# Substitutions in a minibinder against a DUF86 domain-containing protein

The target was a DUF86 domain-containing protein from Cyanophyceae.

Target sequence: MSLNRDYASVLDIDKAISHIIEYVEGYDRASFFQDSKTQSAVIYQIAIIGEATKRLSQEYRTKYPEIAWSLMAGMRDKLVHDYDNLDLERIWMTVSQAIPDLSNKLKPLLDEINQSWYIPE

Starting binder sequence: MSLEEEYREVLRELERFLEEYEERLARGELGDEDSDERYENWIRYVEYTSRLRELARRIAAAQ

Computed backbone of the complex, before any changes:
């Protein structure tokens, strides 16, 4: 397992989070429910977060136990396997509640990467 | 029940939930074929953390 792979995965998660926050800026639940294009863009980013989480080494995950990595890996499973039966209320909960919370919890990880002089490929 | 007591109770529930989830995952009970259940557990986690965040805001506002 490579620390470079772990860093790349964290940066992928952060990038996807930043996209979601940008996409829903100024939205509320009602406007989100009416905008299928934004819904699709957000769902794609959520899937990226779940996949990037699955790539993290167990060693790296234990370094930051306050993040619920195993639960994050399940974030995309329903979205990928049953797109036609999506619960928009639950997607909105993820976007409006969990994503900002995760963004804040990633800050120490991003600080570590910046101090390591890691250069993403 | 005070806001602080309610916060501690919700936190205890979350900790129990996480322990049970991790045990089931370790036993292989939540594989890829169980994707609906893993997603439901993600949503339950979000509900717990949202409740804790709301209670924390209310506790801070009461000071």
């Amino acid at each position: 397992m490579s620390l470079n792979r772990d860093y790349a995965s964290v940066l992928d998660i952060d990038k996807a989070i930043s996209h979601i926050i940008e996409y829903v800026e100024g939205y509320d639940r009602a406007s989100f429910f009416q905008d299928s294009k934004t819904q699709s863009a957000v769902i794609y980013q959520i899937a990226i977060i779940g996949e990037a989480t699955k790539r993290l080494s167990q060693e790296y995950r234990t370094k930051y136990p306050e993040i619920a990595w195993s639960l994050m890996a399940g974030m995309r499973d329903k979205l990928v396997h049953d797109y036609d039966n999506l619960d928009l209320e639950r997607i909105w909960m993820t976007v409006s509640q969990a994503i900002p919370d995760l963004s804040n919890k990633l800050k120490p990880l991003l600080d570590e990467i910046n101090q390591s002089w890691y250069i993403p490929e | 029940m005070s806001l602080e007591e309610e916060y501690r109770e919700v936190l205890r529930e979350l900790e129990r939930f996480l322990e049970e989830y991790e045990e089931r995952l370790a036993r292989g009970e939540l594989g890829d074929e169980d994707s609906d259940e893993r997603y439901e557990n993600w949503i339950r986690y979000v509900e717990y953390t949202s409740r804790l965040r709301e209670l924390a805001r209310r506790i801070a506002a009461a000071q």

Every structure and binding outcome described here was computed, with nothing measured in the laboratory.

## 1. F17L and S50A

The first design combined F17L with S50A and was strongly disfavored by the calculation. In the starting binder, F17 on the first helix rested against target L71, while S50 on the second helix hydrogen-bonded to target Q97. Leucine offers less surface than phenylalanine, and alanine has no hydroxyl. The variant could not be placed reliably on the target, and the two effects could not be separated.

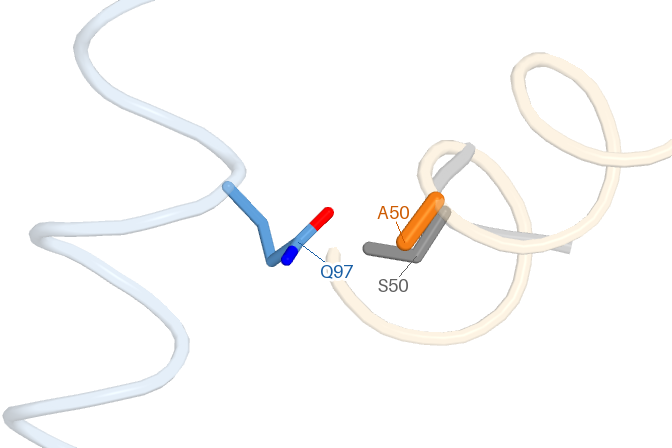
S50A near target Q97, overlaid on the earlier pose, with the old side chain gray, the new one orange and the target residue blue. Throughout, dashed lines are the polar contacts of just the one model drawn; the description keeps to bonds found in a majority of the models.

## 2. Y21E and E40W

With Y21E and E40W, the binder was predicted to bind far more weakly than the starting design. Binder Y21 had lain against target S70 and L71 and hydrogen-bonded to the S70 backbone, while binder E40 had formed a salt bridge with target R90. No dependable binding geometry emerged. Putting a charge beside a leucine or removing the arginine's acidic partner could each have been costly.

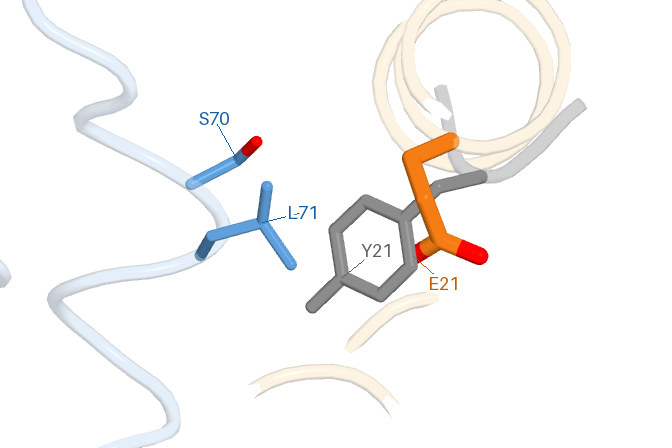
Y21E superimposed on the earlier pose, beside target S70 and L71.

## 3. W42F and S50Q

Pairing W42F with S50Q gave a design that greatly underperformed the start in silico. Binder W42 had nestled among target L71, M72, M75, T94 and A98, with a hydrogen bond to T94. Phenylalanine is smaller and lacks the indole NH, so it probably suited this site poorly. Glutamine also lengthened the side chain facing target Q97, and the modelled complex was too uncertain to apportion the loss.

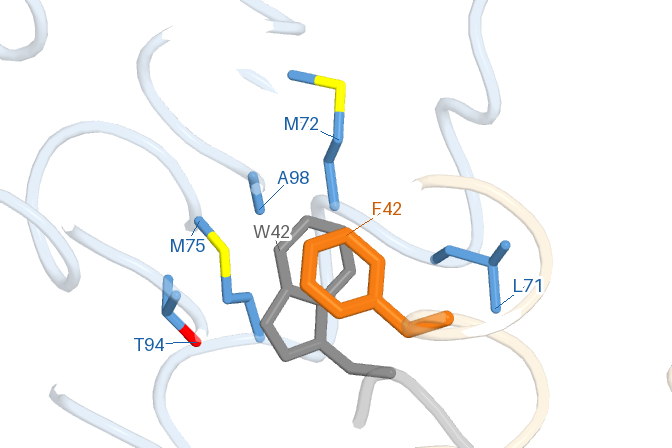
W42F among target L71, M72, M75, T94 and A98.

## 4. W42F and I43W

W42F together with I43W was disfavored relative to the starting design. Binder I43 had leaned on target R90, next to the hydrophobic patch occupied by binder W42. Moving the large ring one position along a helix points it in a different direction, so the new tryptophan was unlikely to replace the old one. The prediction gave no trustworthy new contacts.

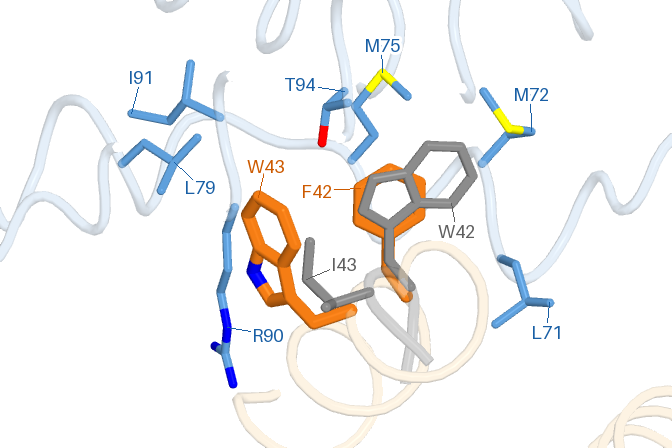
W42F and I43W with target residues including L71, M75, R90 and T94.

## 5. N41R and S50N

The substitutions N41R and S50N led to much weaker predicted binding than the start. Binder N41 had only grazed target L71, and binder S50 had hydrogen-bonded to target Q97. Arginine added bulk and charge near a nonpolar surface, while asparagine changed the reach of the polar group at position 50. Either might have interfered, but the binder's placement was unresolved.

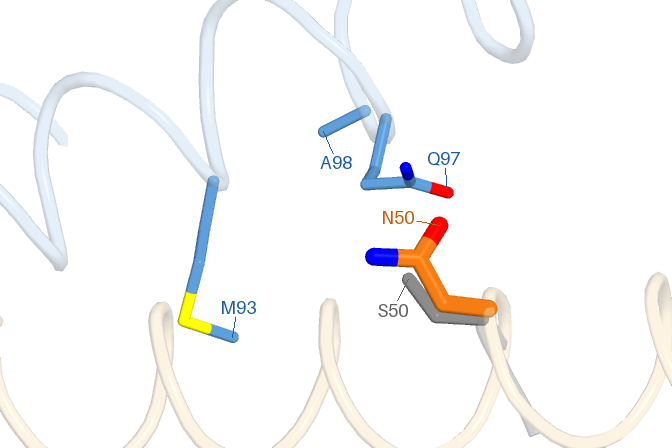
S50N laid onto the earlier pose, near target M93, Q97 and A98.

## 6. S35D and E47Q

A design carrying S35D and E47Q underperformed by a wide margin in silico, leaving the start as the running best. On the binder's second helix, S35 had brushed target D77 and E47 had rested on target M93. An aspartate near D77 may have been repelled, whereas glutamine largely preserves the shape of glutamate. Without a reliable complex, that explanation remained tentative.

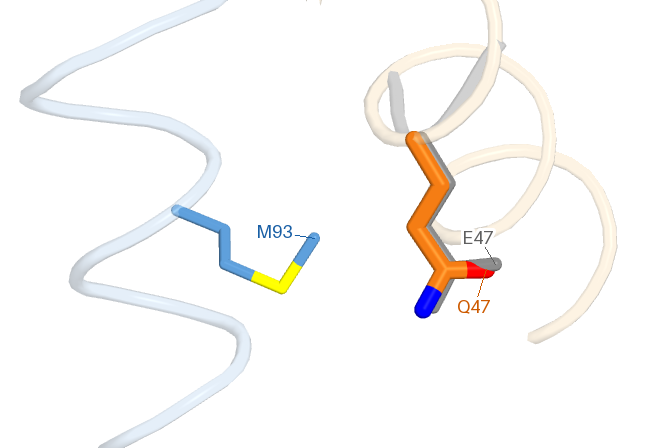
E47Q beside target M93, overlaid on the earlier pose.

## 7. L14E and D32E

L14E and D32E were favored by the calculation, and this design became the running best. Neither binder position, 14 in the first helix or 32 in the loop, touched the target consistently before or after. Elsewhere, binder T49 gained contact with target D101, and binder R53 settled against target Q97 while losing its hydrogen bond to that residue's backbone. The benefit may have been indirect, as the contacts did not clearly explain it.

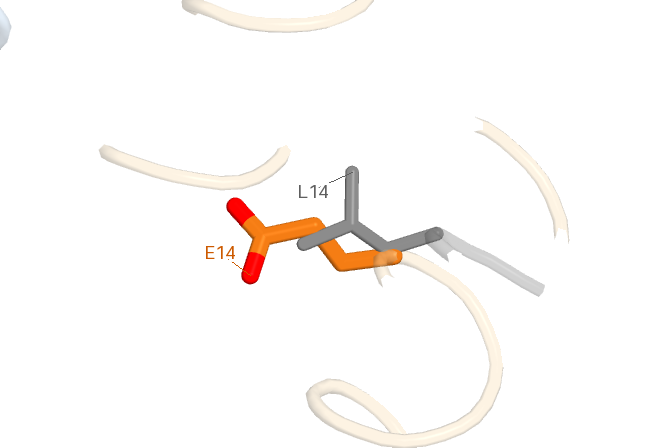
L14E, with no target residue close enough to be drawn.

## 8. I43F and A60K

Adding I43F and A60K left predicted binding essentially unchanged, and neither was kept. Binder F43 lay against target R90 just as isoleucine had, suggesting that either nonpolar side chain could cover the arginine's hydrocarbon stem. Binder position 60, near the end of the second helix, had no persistent target contact as alanine or lysine.

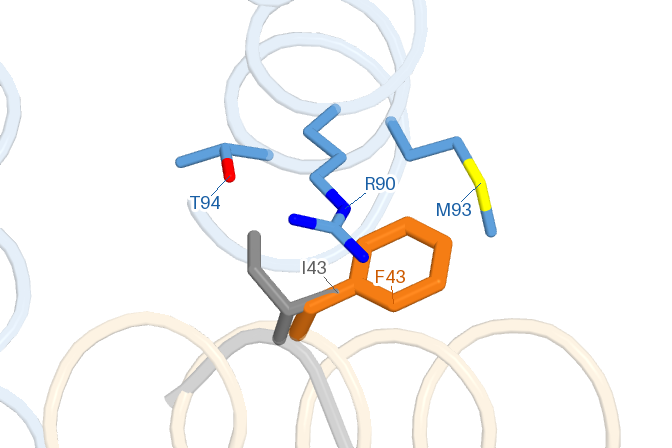
I43F near target R90, M93 and T94.

## 9. I43W and V46Q

The combination of I43W and V46Q was heavily disfavored against the running best. Binder V46 had fitted against target M93 and A98, a nonpolar spot where a glutamine amide would probably struggle to find partners. Tryptophan also added considerable bulk where binder I43 had met target R90. The calculation found no convincing arrangement, and either substitution could have been responsible.

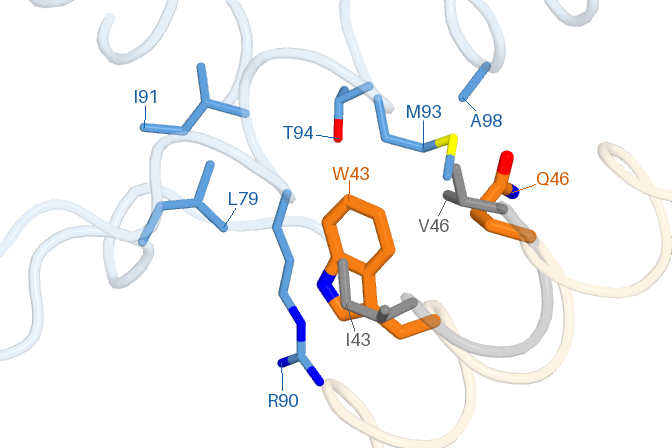
I43W and V46Q with target residues including R90, M93, T94 and A98.

## 10. Y39F and R53K

With Y39F and R53K, the design was predicted to bind more weakly than the running best. Binder F39 retained the tyrosine's contacts with target M75 and K78 and also reached R90. Binder K53, however, only skimmed target Q97 and D101, losing the arginine's hydrogen bond to Q97. That loss was a plausible cause, though other contacts shifted too: binder E33 left target K54 and A73, binder T49 left target D101, and binder L18 met target L71.

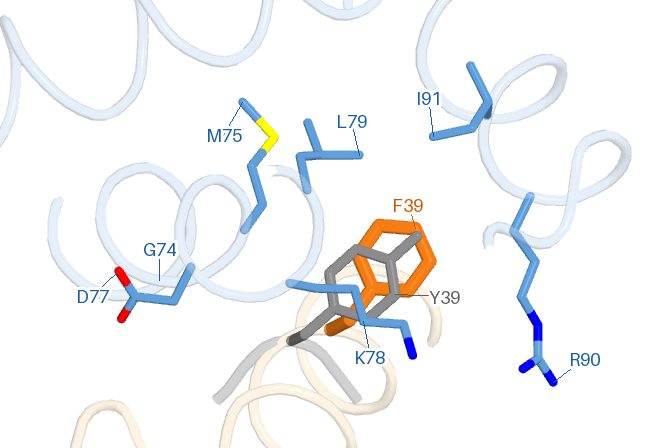
Y39F with nearby target residues including M75, K78, L79 and R90.

## 11. L30I

The single substitution L30I outperformed the running best in silico and was carried forward with L14E and D32E. This binder loop position made no lasting target contact in either form. Binder L18 gained contact with target L71 and binder S35 with target D77, while binder E33 left target K54 and A73 and binder R38 approached the like-charged K54. Isoleucine branches closer to the backbone, which may have adjusted the loop and the seating of the helices.

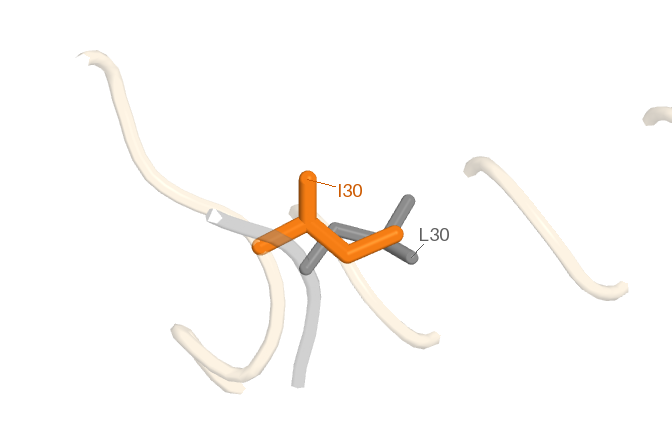
L30I, with no target residue within drawing range.

## 12. R38M and I43F

R38M with I43F fell far below the new running best in the calculation. Binder R38 had formed a salt bridge with target D77, despite lying near target K54, whereas methionine rested on target G74. Binder F43 touched target M75 as well as R90, but binder F17 and L18 lost target L71. Because I43F had been tolerated in design 8, the missing salt bridge was the likelier cause.

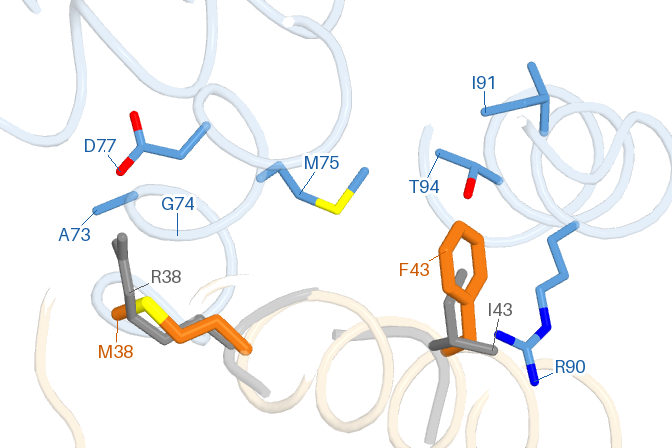
R38M and I43F with target residues including G74, M75, D77 and R90.

## 13. E47L and S50A

The design with E47L and S50A performed on a par with the running best in silico and was set aside. Binder L47 made fuller contact with target M93 than glutamate had, without evident benefit. Binder A50 sat against target Q97 as serine had. The serine's earlier hydrogen bond was already absent from the running best, which may explain why its hydroxyl seemed dispensable.

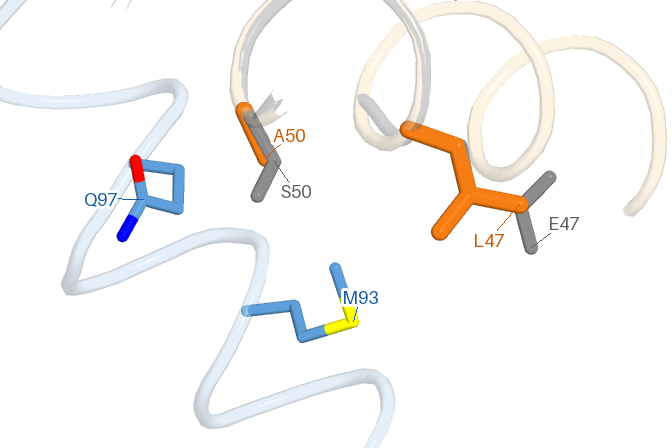
E47L and S50A beside target M93 and Q97.

## 14. E40L and R53W

Introducing E40L and R53W sharply weakened predicted binding. In the running best, binder E40 paired with target R90 and binder R53 hydrogen-bonded to target Q97. Leucine cannot form a salt bridge, and tryptophan lacks arginine's flexible reach. No credible binding mode was found, consistent with a need for polar partners at one or both sites.

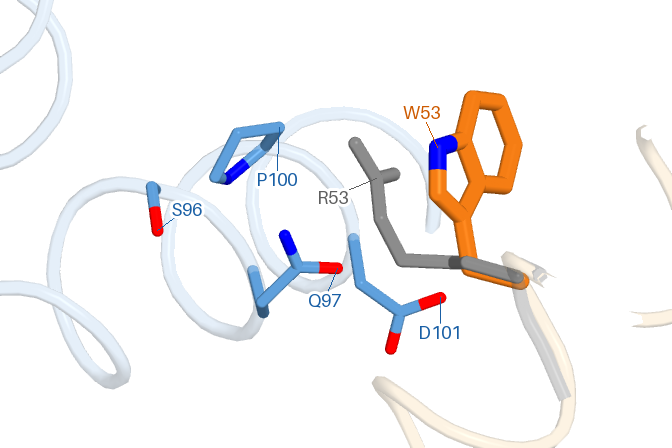
R53W placed on the earlier pose, near target S96, Q97, P100 and D101.

## 15. E19A and T49V

With E19A and T49V, the binder was predicted to bind more tightly, and both joined the running best. Binder position 19 had no stable target contact before or after, and binder V49 lay against target D101 as threonine had. Binder L18 additionally reached target A68. Alanine favors helices and valine is a nonpolar match for threonine's shape, so improved helix stability or packing was possible, but neither substitution was tested alone.

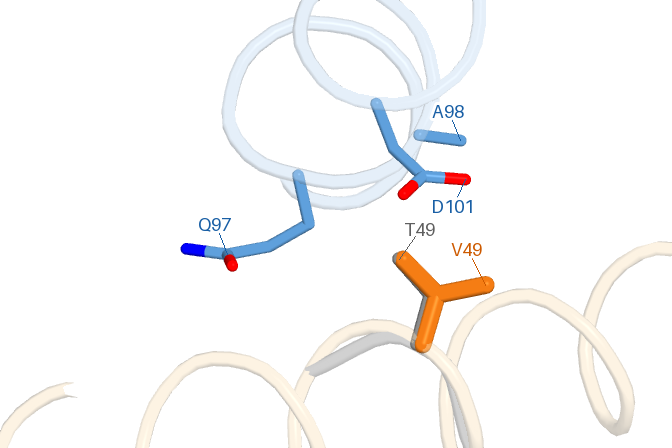
T49V near target Q97, A98 and D101.

## 16. G31T

G31T made no appreciable difference in the calculation and was not retained. Neither glycine nor threonine at this binder loop position engaged the target steadily. The loop apparently accepted a less flexible residue without gaining anything from it.

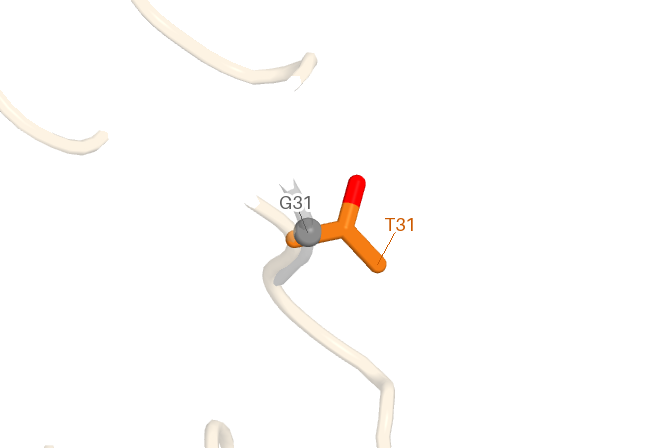
G31T, with no target residue near enough to show.

## 17. I43G

On its own, I43G underperformed the running best in silico. Binder I43 had covered part of target R90, which glycine scarcely reached. Binder F17, L18 and E22 also lost packing against target L71, A68 and S70, respectively, although the second helix picked up contacts with target G74, K78 and D87. Removing the side chain probably cost local packing, and glycine may also have loosened the helix.

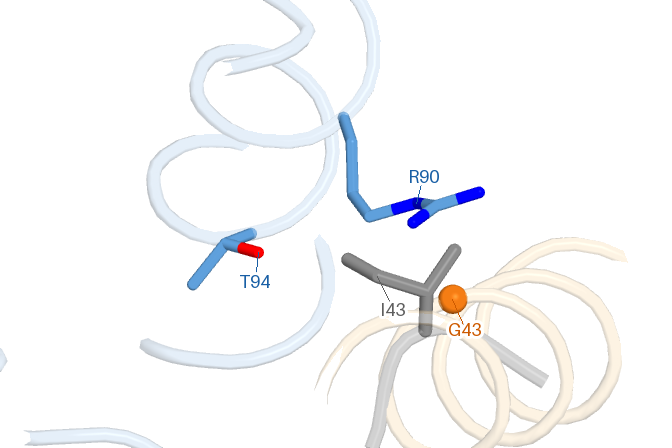
I43G beside target R90 and T94.

## 18. R38M and S50A

R38M paired with S50A was predicted to bind much more weakly than the running best. Binder M38 again traded the salt bridge with target D77 for contact with target G74, while binder A50 stayed against target Q97. The binder's first helix lost packing against target S70 and L71. Since S50A had been tolerated in design 13, suspicion again fell on the loss of arginine.

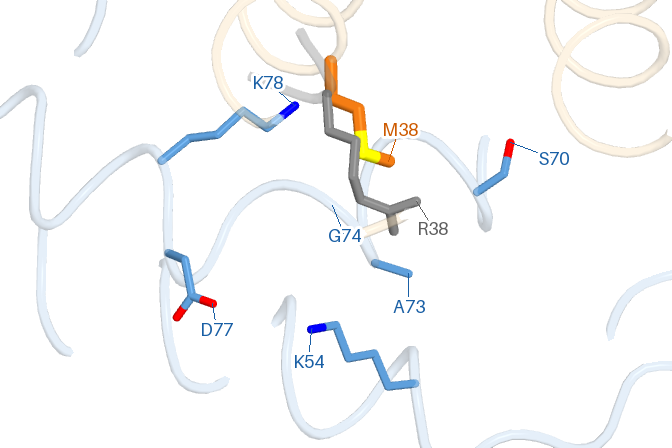
R38M with target residues including K54, G74, D77 and K78.

## 19. N41D and I43W

N41D and I43W together were strongly disfavored, and the running best stood. Binder D41 touched target L71 only lightly, like the asparagine before it, and binder W43 reached target M93 in addition to R90. Meanwhile, binder F17 and L18 lost target L71, and L18 also lost target A68. The larger ring or the new charge may have displaced the first helix.

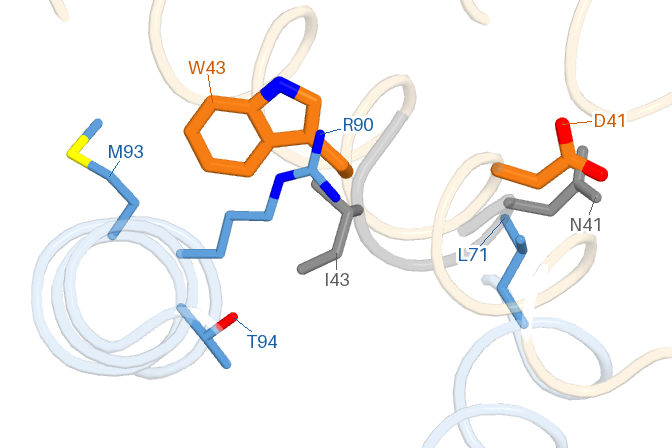
N41D and I43W near target L71, R90, M93 and T94.

## The final design and what the target favors

Design 15 was the best overall, carrying L14E, E19A, L30I, D32E and T49V. It far outperformed the start in silico, and its interface was modelled with confidence.

Final binder sequence: MSLEEEYREVLREEERFLAEYEERLARGEIGEEDSDERYENWIRYVEYVSRLRELARRIAAAQ

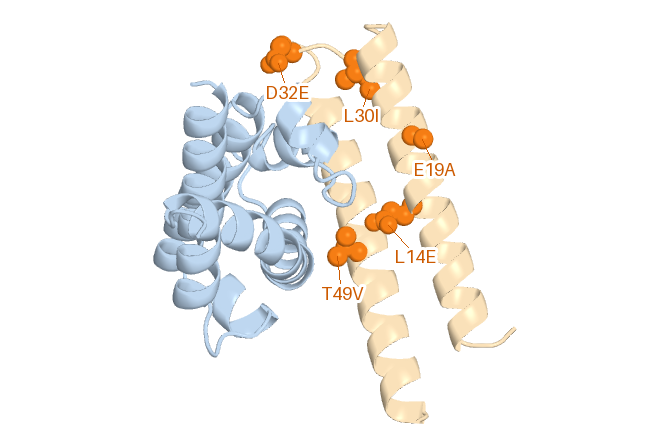
The final complex, with the target pale blue, the binder pale orange and the side chains that differ from the start as orange spheres.

The predictions favored keeping a hydrophobic center. Binder W42 occupied the target patch of L71, M72, M75, T94 and A98 and hydrogen-bonded to T94. Around it, the best design kept small, nonpolar V46 against target M93 and A98, aromatic Y39 against target M75, K78 and L79, and Y45 against target A68 and L71. Binder position 43 suited isoleucine, and apparently phenylalanine, against target R90. Binder F17, L18 and Y21 covered target L71, and loss of the F17 contact repeatedly accompanied weaker predicted binding.

At the rim, the calculations favored designs with complementary polar side chains: binder R38 for target D77, binder E40 for target R90 and binder R53 for target Q97. Paired substitutions left their individual importance inferred.

The predictions argued against glycine at binder position 43 and, less directly, against tryptophan there, shrinking W42, making V46 polar or removing the rim charges. They favored preserving these contacts while making modest substitutions in the loop, away from the interface or at its edge.